# Mutating a nanobody against an actinomycete ASCH domain protein

The target is an ASCH domain-containing protein from Actinomycetes: MTFDSQKPPQSAVRVMHLRRPYLDLVASGAKTVEVRVTYPNRRDLAPGQLIRFQAEGAHVLTRVTRVSRYASFEEMLDHEDVAAISGVPESREELLTAIRSIYDETKESLGVITLEVHVVTSES

The starting nanobody, numbered sequentially like the target rather than by an antibody scheme: QVQLVETGGGLVQAGGSLRLSCAASGNLFNIYFMGWFRQAPGKQRELVAAITSSGRIGYADSVKGRFTISRDNTKGSVYLQMNSLKPEDTAVYYCAAFKWDSGGILYSYWGRGTQVTVSS

The predicted pose of the binder on its target:
Amino acid sequence: MTFDSQKPPQSAVRVMHLRRPYLDLVASGAKTVEVRVTYPNRRDLAPGQLIRFQAEGAHVLTRVTRVSRYASFEEMLDHEDVAAISGVPESREELLTAIRSIYDETKESLGVITLEVHVVTSES
Amino acid sequence: QVQLVETGGGLVQAGGSLRLSCAASGNLFNIYFMGWFRQAPGKQRELVAAITSSGRIGYADSVKGRFTISRDNTKGSVYLQMNSLKPEDTAVYYCAAFKWDSGGILYSYWGRGTQVTVSS
Repeated sequence: MTFDSQKPPQSAVRVMHLRRPYLDLVASGAKTVEVRVTYPNRRDLAPGQLIRFQAEGAHVLTRVTRVSRYASFEEMLDHEDVAAISGVPESREELLTAIRSIYDETKESLGVITLEVHVVTSES
Repeated sequence: QVQLVETGGGLVQAGGSLRLSCAASGNLFNIYFMGWFRQAPGKQRELVAAITSSGRIGYADSVKGRFTISRDNTKGSVYLQMNSLKPEDTAVYYCAAFKWDSGGILYSYWGRGTQVTVSS
């Protein structure tokens, strides 16, 4: 996907909601890959996009470094690092079970998108 | 629903050791993982060590080989043995528990933190 003149500048920020525990893992650098199902409004996500993840009482600014798309969670897990998604050293089977407890078969059939993100800091 | 209390922080010289303890109480069912985060002044809080409910253990690269996390399931306690401490380990250390509720929603619970200061 490419940025065009009708969209905000590359510095423009898209907001995405995370529940606070997942946001804490992103903010700590432990979780670098976010998994979603491919609703239509996610089809234009691309590398370079700024994403502010928000939860009640917290937010973290990130930049997308990679967008990947898969037909199923099983296909996704053939290509993604489980620890990067979960933020902790869990097994593929444990992660798959957890993801499928959130998304049923109907939602999985929409397709799977992963966003690799890096926390943007003002250290420099 | 979960209360966490850290103890064992303090001042130690570089090369020294400290053992942090985290006492957990309340509803301890459906723990996803427990672990230790730390936050140094001006930095983001980072995950230092985690132990999952299945017993898998992970460490930040900066502490591998020096720190050891362990858990006493009967007491609901988690420990962090910190050896070969360096000044860059100076931080507030937080115990955390990440836990599923009955509806499959993940929650995180945090202690108040304990200061670790490593002098050269």

All structures here are computer models, and the effects on binding are predicted from them rather than measured.

## 1. Gly58Met + Leu106Met

This variant is predicted to bind much more weakly than the starting design. In that design, the binder's Leu106 in CDR3 rests against target Pro21 and Tyr22 and hydrogen bonds through its backbone to Arg19, while Gly58 in CDR2 only grazes target Pro89. With the methionines, no reliable complex emerges. Added bulk at 58 or a less snug shape at 106 could be responsible, and the starting sequence remains the working design.

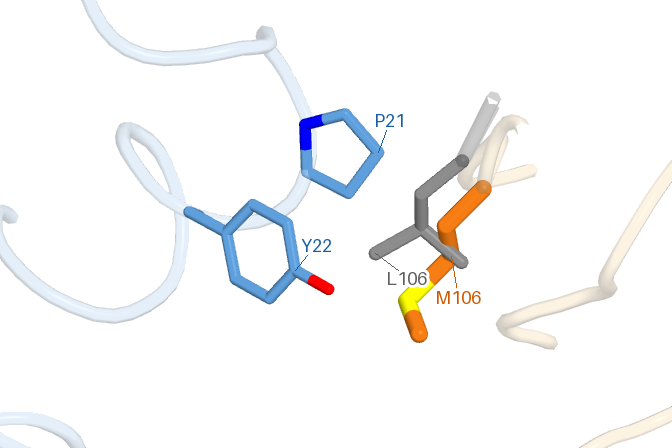
Leu106Met beside target Pro21 and Tyr22, with the old side chain gray, the new one orange and target residues blue, as in all the close-ups. The close-ups each come from a single predicted structure, whose polar contacts are dashed; the text goes by what most predictions agree on, which may be fewer bonds.

## 2. Phe98Val + Leu106Phe

The calculation strongly disfavors this pair. The binder's Phe98, in CDR3, covers target Pro21 and Leu25, next to where Leu106 sits. Valine may be too short to reach that nonpolar patch, and phenylalanine may crowd position 106, but the model finds no dependable placement to check either idea. Neither mutation is kept.

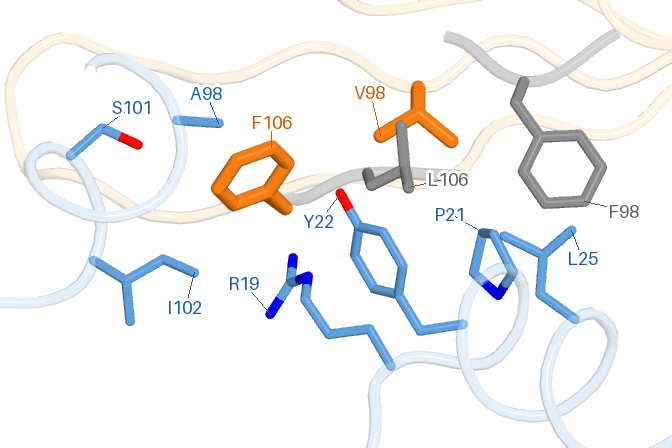
Phe98Val and Leu106Phe with target Arg19, Pro21, Tyr22, Leu25 and nearby residues.

## 3. Phe98Tyr

Phe98Tyr comes out far ahead in the prediction. The ring still lies on target Pro21 and Leu25, and the tyrosine now hydrogen bonds to the backbone of Pro21. An added hydroxyl can pick up a polar partner without giving up aromatic packing, which probably explains the gain even though the binder's Trp110 loses contact with target Asp24. This becomes the working design.

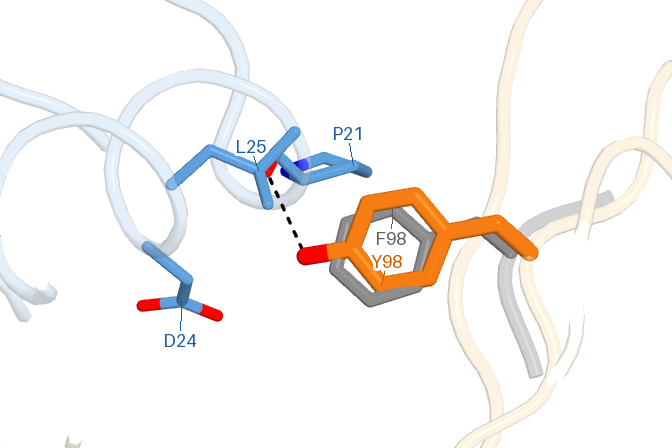
Phe98Tyr with target Pro21, Asp24 and Leu25.

## 4. Phe33Pro

Proline here is predicted to be highly deleterious. The binder's Phe33, in CDR1, sits against target Val88, and in the starting model it also reaches Leu25. The variant has no convincing bound arrangement. Proline removes the aromatic surface and restricts the backbone, either of which could matter, so Phe33 stays.

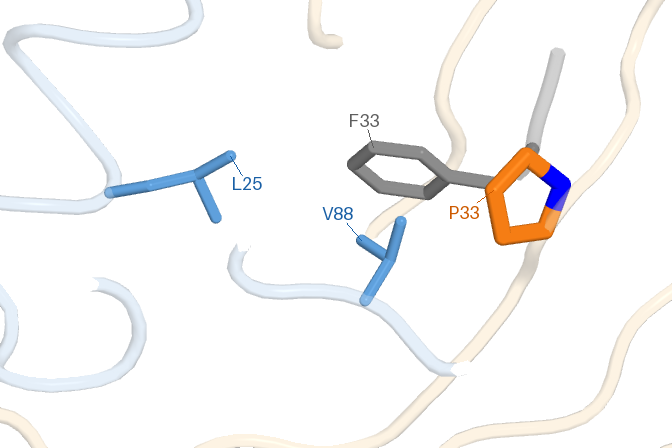
Phe33Pro with target Leu25 and Val88.

## 5. Ser54Lys + Trp100Arg

Together these make a better predicted binder. In CDR2, Ser54 only brushed target Glu94, whereas lysine forms a salt bridge with it. In CDR3, arginine keeps the contact Trp100 had with target Ala98 and adds a salt bridge to Glu90.

Elsewhere, the binder's Arg56 pairs with target Glu94, the Gly104 backbone hydrogen bonds to Tyr22, and Trp110 returns to Asp24. Positive charge seems to suit this acidic stretch, though the credit cannot be divided between the mutations. Both enter the working design.

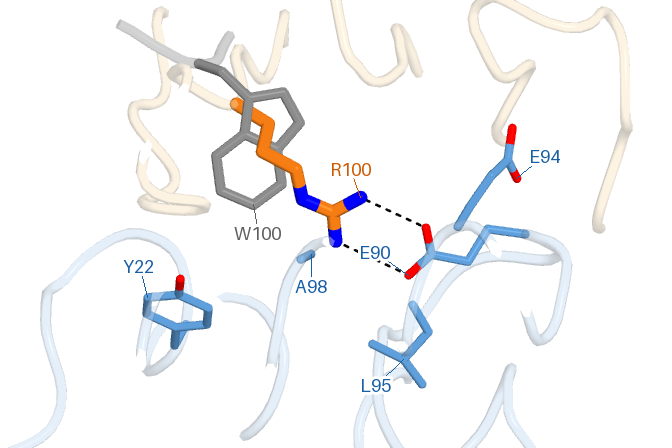
Trp100Arg with target Tyr22, Glu90, Glu94, Leu95 and Ala98.

## 6. Tyr32Asn + Ile105Asn

The double asparagine variant falls far behind in the prediction. Tyr32 in CDR1 lay against target Val88 and Glu90 and hydrogen bonded to the latter, but Asn32 makes no lasting contact. In CDR3, Asn105 hardly reaches target Arg19, which isoleucine leaned on.

The binder's Thr52 also leaves Val88, and Gly104 loses its bond to Tyr22, although Arg100 gains one. Lost packing is a plausible cause, and the pair is dropped.

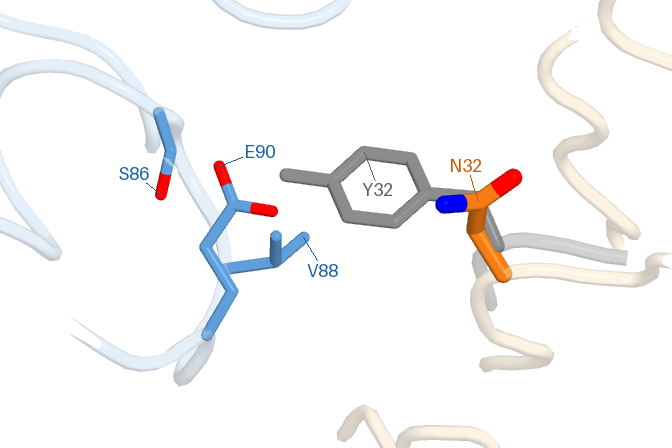
Tyr32Asn with target Ser86, Val88 and Glu90.

## 7. Thr52Gly

This single mutation is predicted to weaken binding greatly. Thr52 in CDR2 fits against Val88 and Pro89 on a target loop, while glycine only skims Pro89. The binder's Ala50 picks up Pro89 and Arg100 bonds to Tyr22, but Tyr32 leaves Val88, and the hydrogen bonds from Tyr98 to Pro21 and Gly104 to Tyr22 disappear. The threonine may help seat the whole binder, and it is retained.

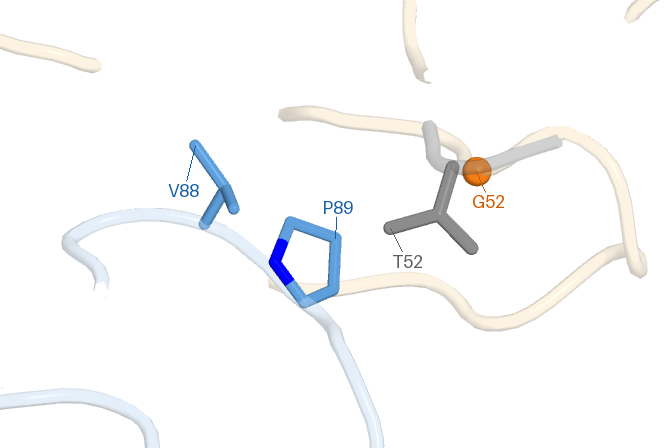
Thr52Gly with target Val88 and Pro89.

## 8. Phe33Ile + Gly104Ser

The result is a much poorer predicted binder. Ile33 still meets target Val88, as phenylalanine did. Ser104, however, lacks glycine's backbone hydrogen bond to target Tyr22 and sits only loosely near Tyr22, Ala98 and Ser101.

The binder's Ala50 gains Pro89, but Tyr32 and Thr52 come off Val88, and Tyr32 loses its bond to Glu90. CDR3 may need glycine's flexibility, or the smaller residue at 33 may unsettle its neighbors. The working design is unchanged.

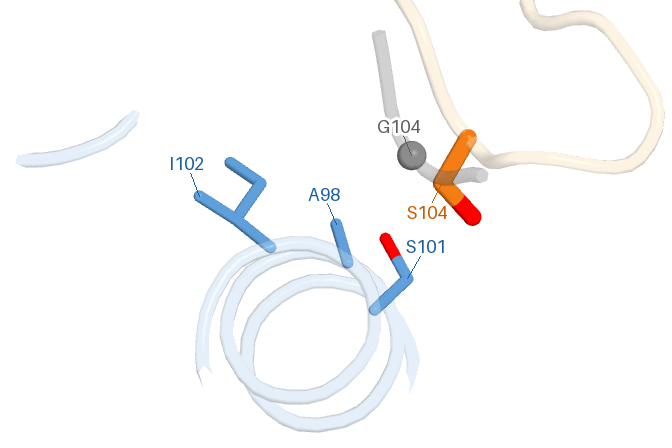
Gly104Ser with target Ala98, Ser101 and Ile102.

## 9. Ile105Val + Tyr107Gly

These CDR3 mutations are heavily disfavored by the calculation. The shorter Val105 keeps little of the contact with target Arg19. Tyr107 was only marginally touching Arg19 and Pro21, and glycine remains just within reach of Pro21.

Packing also disappears between the binder's Thr52 and Val88, Arg56 and Ser91, and Arg100 and Ala98. Tyr107 might support the loop's shape, though this pair cannot establish that. Both are discarded.

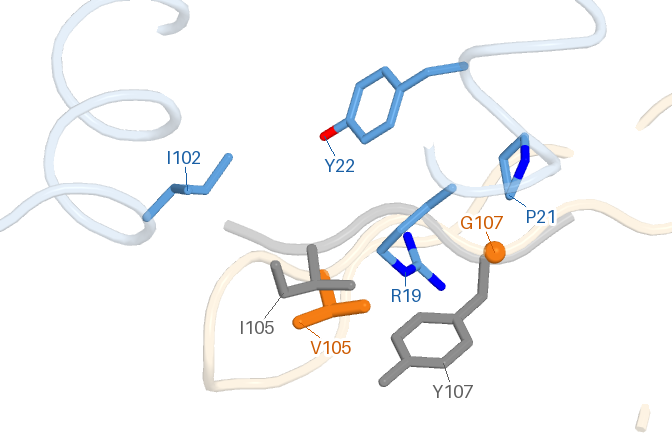
Ile105Val and Tyr107Gly with target Arg19, Pro21, Tyr22 and Ile102.

## 10. Ala50Ile

Ala50Ile is predicted to bind more weakly. The larger CDR2 side chain does settle onto target Val88, which alanine scarcely reached, and framework Leu47 gains a backbone hydrogen bond with target Ser28. However, the binder's Thr52 loses Val88, Arg56 loses Ser91 and Trp110 loses Asp24. Isoleucine seems to gain its contact at the expense of existing ones, so alanine stays.

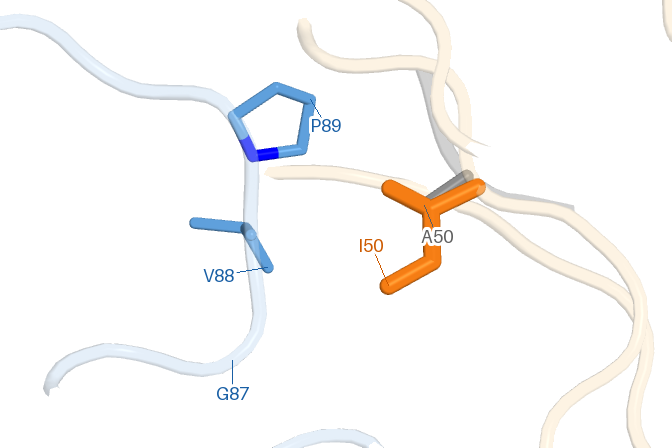
Ala50Ile with target Gly87, Val88 and Pro89.

## 11. Ile105Ser

This mutation is predicted to be about neutral. Isoleucine rested against target Arg19, and serine hydrogen bonds to it instead. Arginine offers both a hydrocarbon stem and polar groups, so the two interactions may be worth about the same. With no clear gain, the working design keeps Ile105.

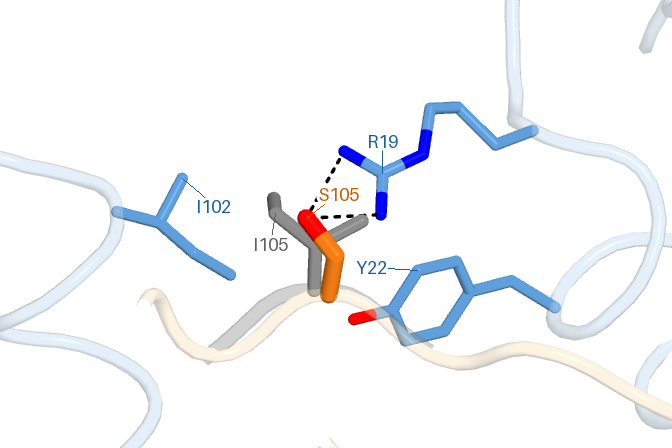
Ile105Ser with target Arg19, Tyr22 and Ile102.

## 12. Tyr98Asp + Ile105Leu + Ser108Val

The prediction puts this triple mutant far behind. The binder's Tyr98, Ile105 and Ser108 had engaged the area around target Arg19, Pro21 and Leu25, but the variant docks differently. Asp98 forms a salt bridge with target Arg63 and a hydrogen bond with His118, Val108 lies on Val120, and Leu105 grazes Thr121.

These contacts belong to another pose and should not be read as improvements to the original one. A charged aspartate probably suits the Pro21 and Leu25 patch poorly, though its effect is not isolated. None of the three is kept.

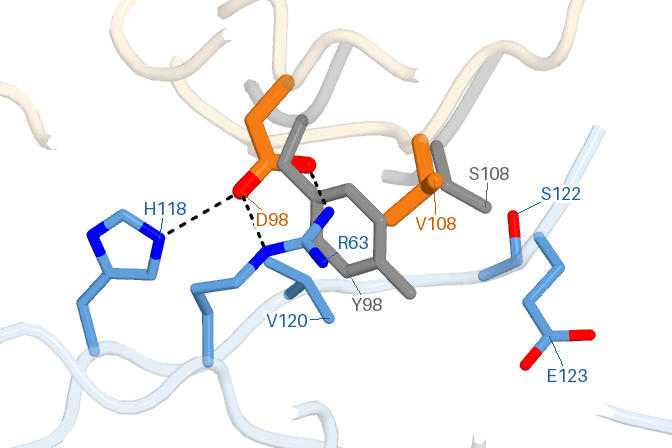
Tyr98Asp and Ser108Val near target Arg63, His118 and Val120, with the old binder laid onto the new pose.

## 13. Leu106Trp

Tryptophan at 106 is predicted to be severely deleterious. In the working design, Leu106 nestles against target Pro21 and Tyr22, with backbone hydrogen bonds to Arg19 and Tyr22. The variant yields no trustworthy complex. A backbone this close to the target probably leaves little freedom to refit a different side chain, consistent with the methionine and phenylalanine variants. Leucine stays.

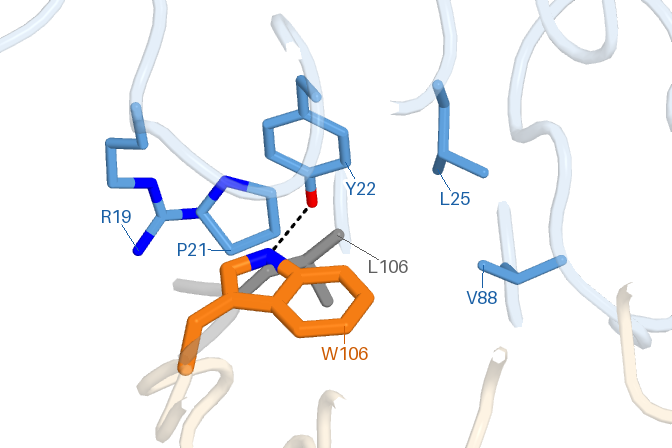
Leu106Trp with target Arg19, Pro21, Tyr22, Leu25 and Val88.

## 14. Ile57Ser

Ile57Ser makes a poorer predicted binder. Both the old and new CDR2 residues only brush target Pro89, so direct contacts do not explain it. The losses lie elsewhere: the binder's Thr52 leaves Val88, Arg56 leaves Ser91, and Arg100 loses its salt bridge to Glu90. Isoleucine may help hold CDR2 in shape, and it is retained.

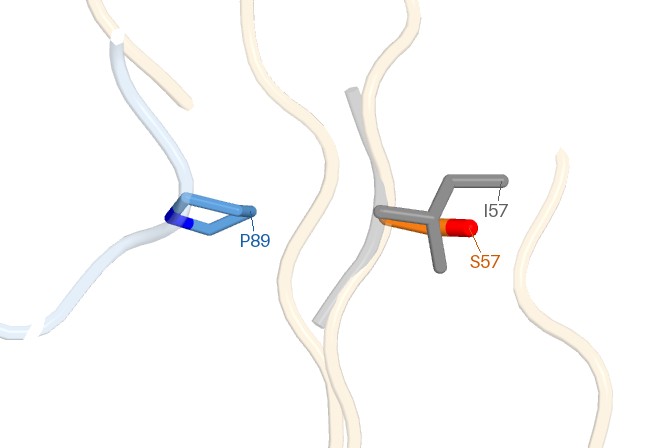
Ile57Ser with target Pro89.

## 15. Phe29Asp + Tyr32Phe + Lys54Ser

This combination is favored by the calculation. Position 29 in CDR1 has no persistent target contact before or after. Phe32 keeps the packing on target Val88 and Glu90 but cannot make tyrosine's hydrogen bond. Returning to Ser54 removes the salt bridge to target Glu94, while the binder's Arg56 also loses Glu94 and Thr52 loses Pro89.

The contacts do not account for the gain, and no single mutation can be credited. They do suggest that the Tyr32 hydroxyl and the Glu94 salt bridges are dispensable in this setting. All three mutations go into the working design.

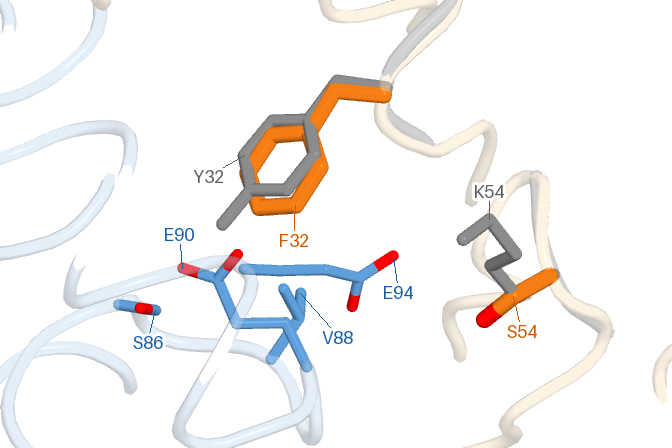
Tyr32Phe and Lys54Ser with target Ser86, Val88, Glu90 and Glu94.

## 16. Tyr98Leu + Ser102Gly + Gly103Pro

Binding is predicted to be much weaker with these CDR3 mutations, and the model cannot place the binder reliably. Leucine lacks the ring and hydroxyl that Tyr98 uses at target Pro21 and Leu25. The binder's Ser102 and Gly103 only skirted the target helix around Ser101, but moving a glycine and adding a proline could reshape the loop. The set is dropped.

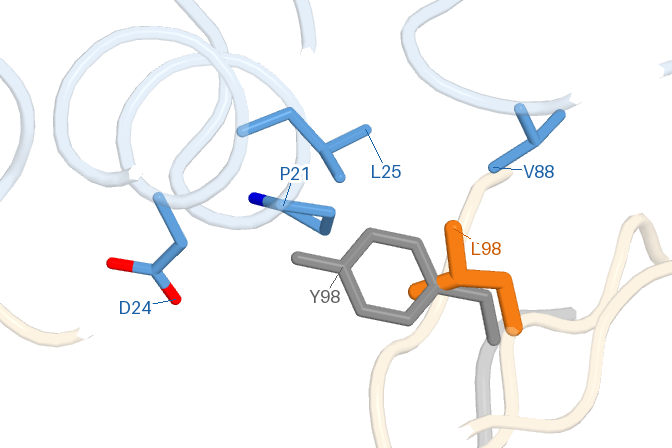
Tyr98Leu with target Pro21, Asp24, Leu25 and Val88.

## 17. Arg100Leu + Tyr107Phe

The calculation disfavors this pair by a wide margin. Leu100 has no stable target contact, giving up arginine's salt bridge to Glu90 and its packing on Ala98. Phe107 stays as marginal to target Arg19 and Pro21 as tyrosine was.

The binder's Gly104 and Leu106 also lose their backbone bonds to Tyr22, and Ile105 leaves Ile102, although Thr52 regains Pro89 and Leu106 regains Pro21. Losing the arginine is the likelier cause, but it is not tested alone. Neither mutation is adopted.

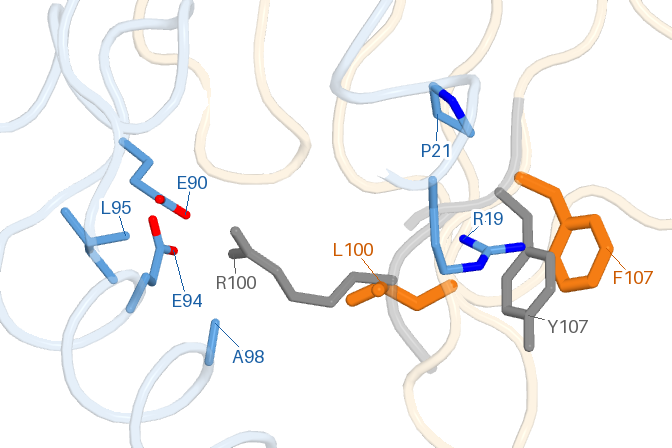
Arg100Leu and Tyr107Phe with target Arg19, Pro21, Glu90, Glu94, Leu95 and Ala98.

## 18. Gly58Glu + Gly104Arg + Ile105Val

This variant comes out far behind in the prediction, with no credible docked structure. Beforehand, the binder's Gly58 lay just within reach of target Pro89, Gly104 bonded through its backbone to Tyr22, and Ile105 rested on Arg19 and Ile102. Large charged residues may not fit where the glycines were, but the three effects cannot be separated. The working design stands.

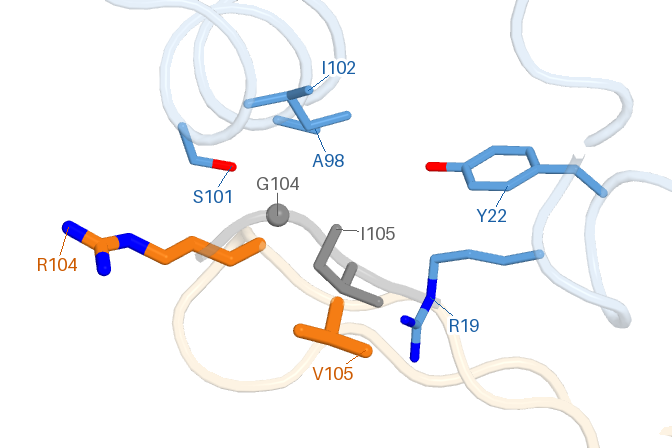
Gly104Arg and Ile105Val with target Arg19, Tyr22, Ala98, Ser101 and Ile102.

## The resulting design and what the target favors

The best design is variant 15, which carries Phe29Asp + Tyr32Phe + Phe98Tyr + Trp100Arg relative to the start: QVQLVETGGGLVQAGGSLRLSCAASGNLDNIFFMGWFRQAPGKQRELVAAITSSGRIGYADSVKGRFTISRDNTKGSVYLQMNSLKPEDTAVYYCAAYKRDSGGILYSYWGRGTQVTVSS

It is predicted to bind much more tightly than the starting nanobody, with a confidently modelled interface.

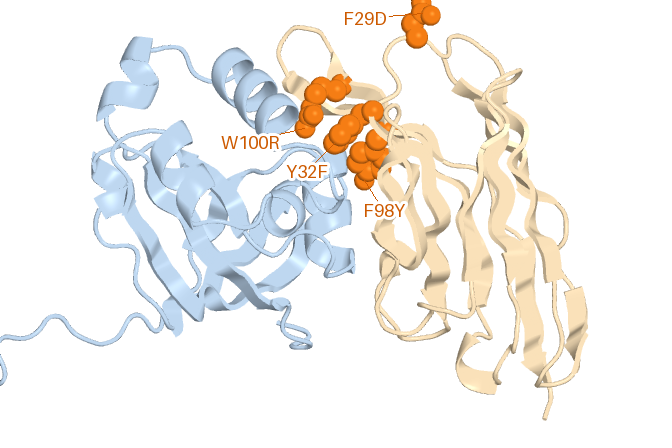
The final complex, with the target pale blue, the binder pale orange and side chains that differ from the start as orange spheres.

At the target helix carrying Pro21, Tyr22 and Leu25, the predictions favor Tyr98, whose ring packs while its hydroxyl reaches the backbone. It is the only gain traced to a single mutation. They also favor keeping Gly104 and Leu106, which bring the CDR3 backbone against this region. Position 105 accepts isoleucine or serine beside target Arg19. The binder's Ser108 and framework Phe37, Leu47 and Trp110 complete this side, though none is tested alone.

At the target loop from Val88 to Ser91, the predictions favor aromatic rings at binder positions 32 and 33, threonine at 52 and a small residue at 50, with Ile57 retained and Arg56 lying along the loop. Arginine at 100 appears well suited to target Glu90 and Ala98, whereas a salt bridge to Glu94 looks optional.

The calculations argue against bulk at 50 or 106, proline at 33, and trimming 52 or 57. Replacing Gly58 or Gly104, or removing the ring at 98, also looks risky, although that evidence comes only from combined mutations.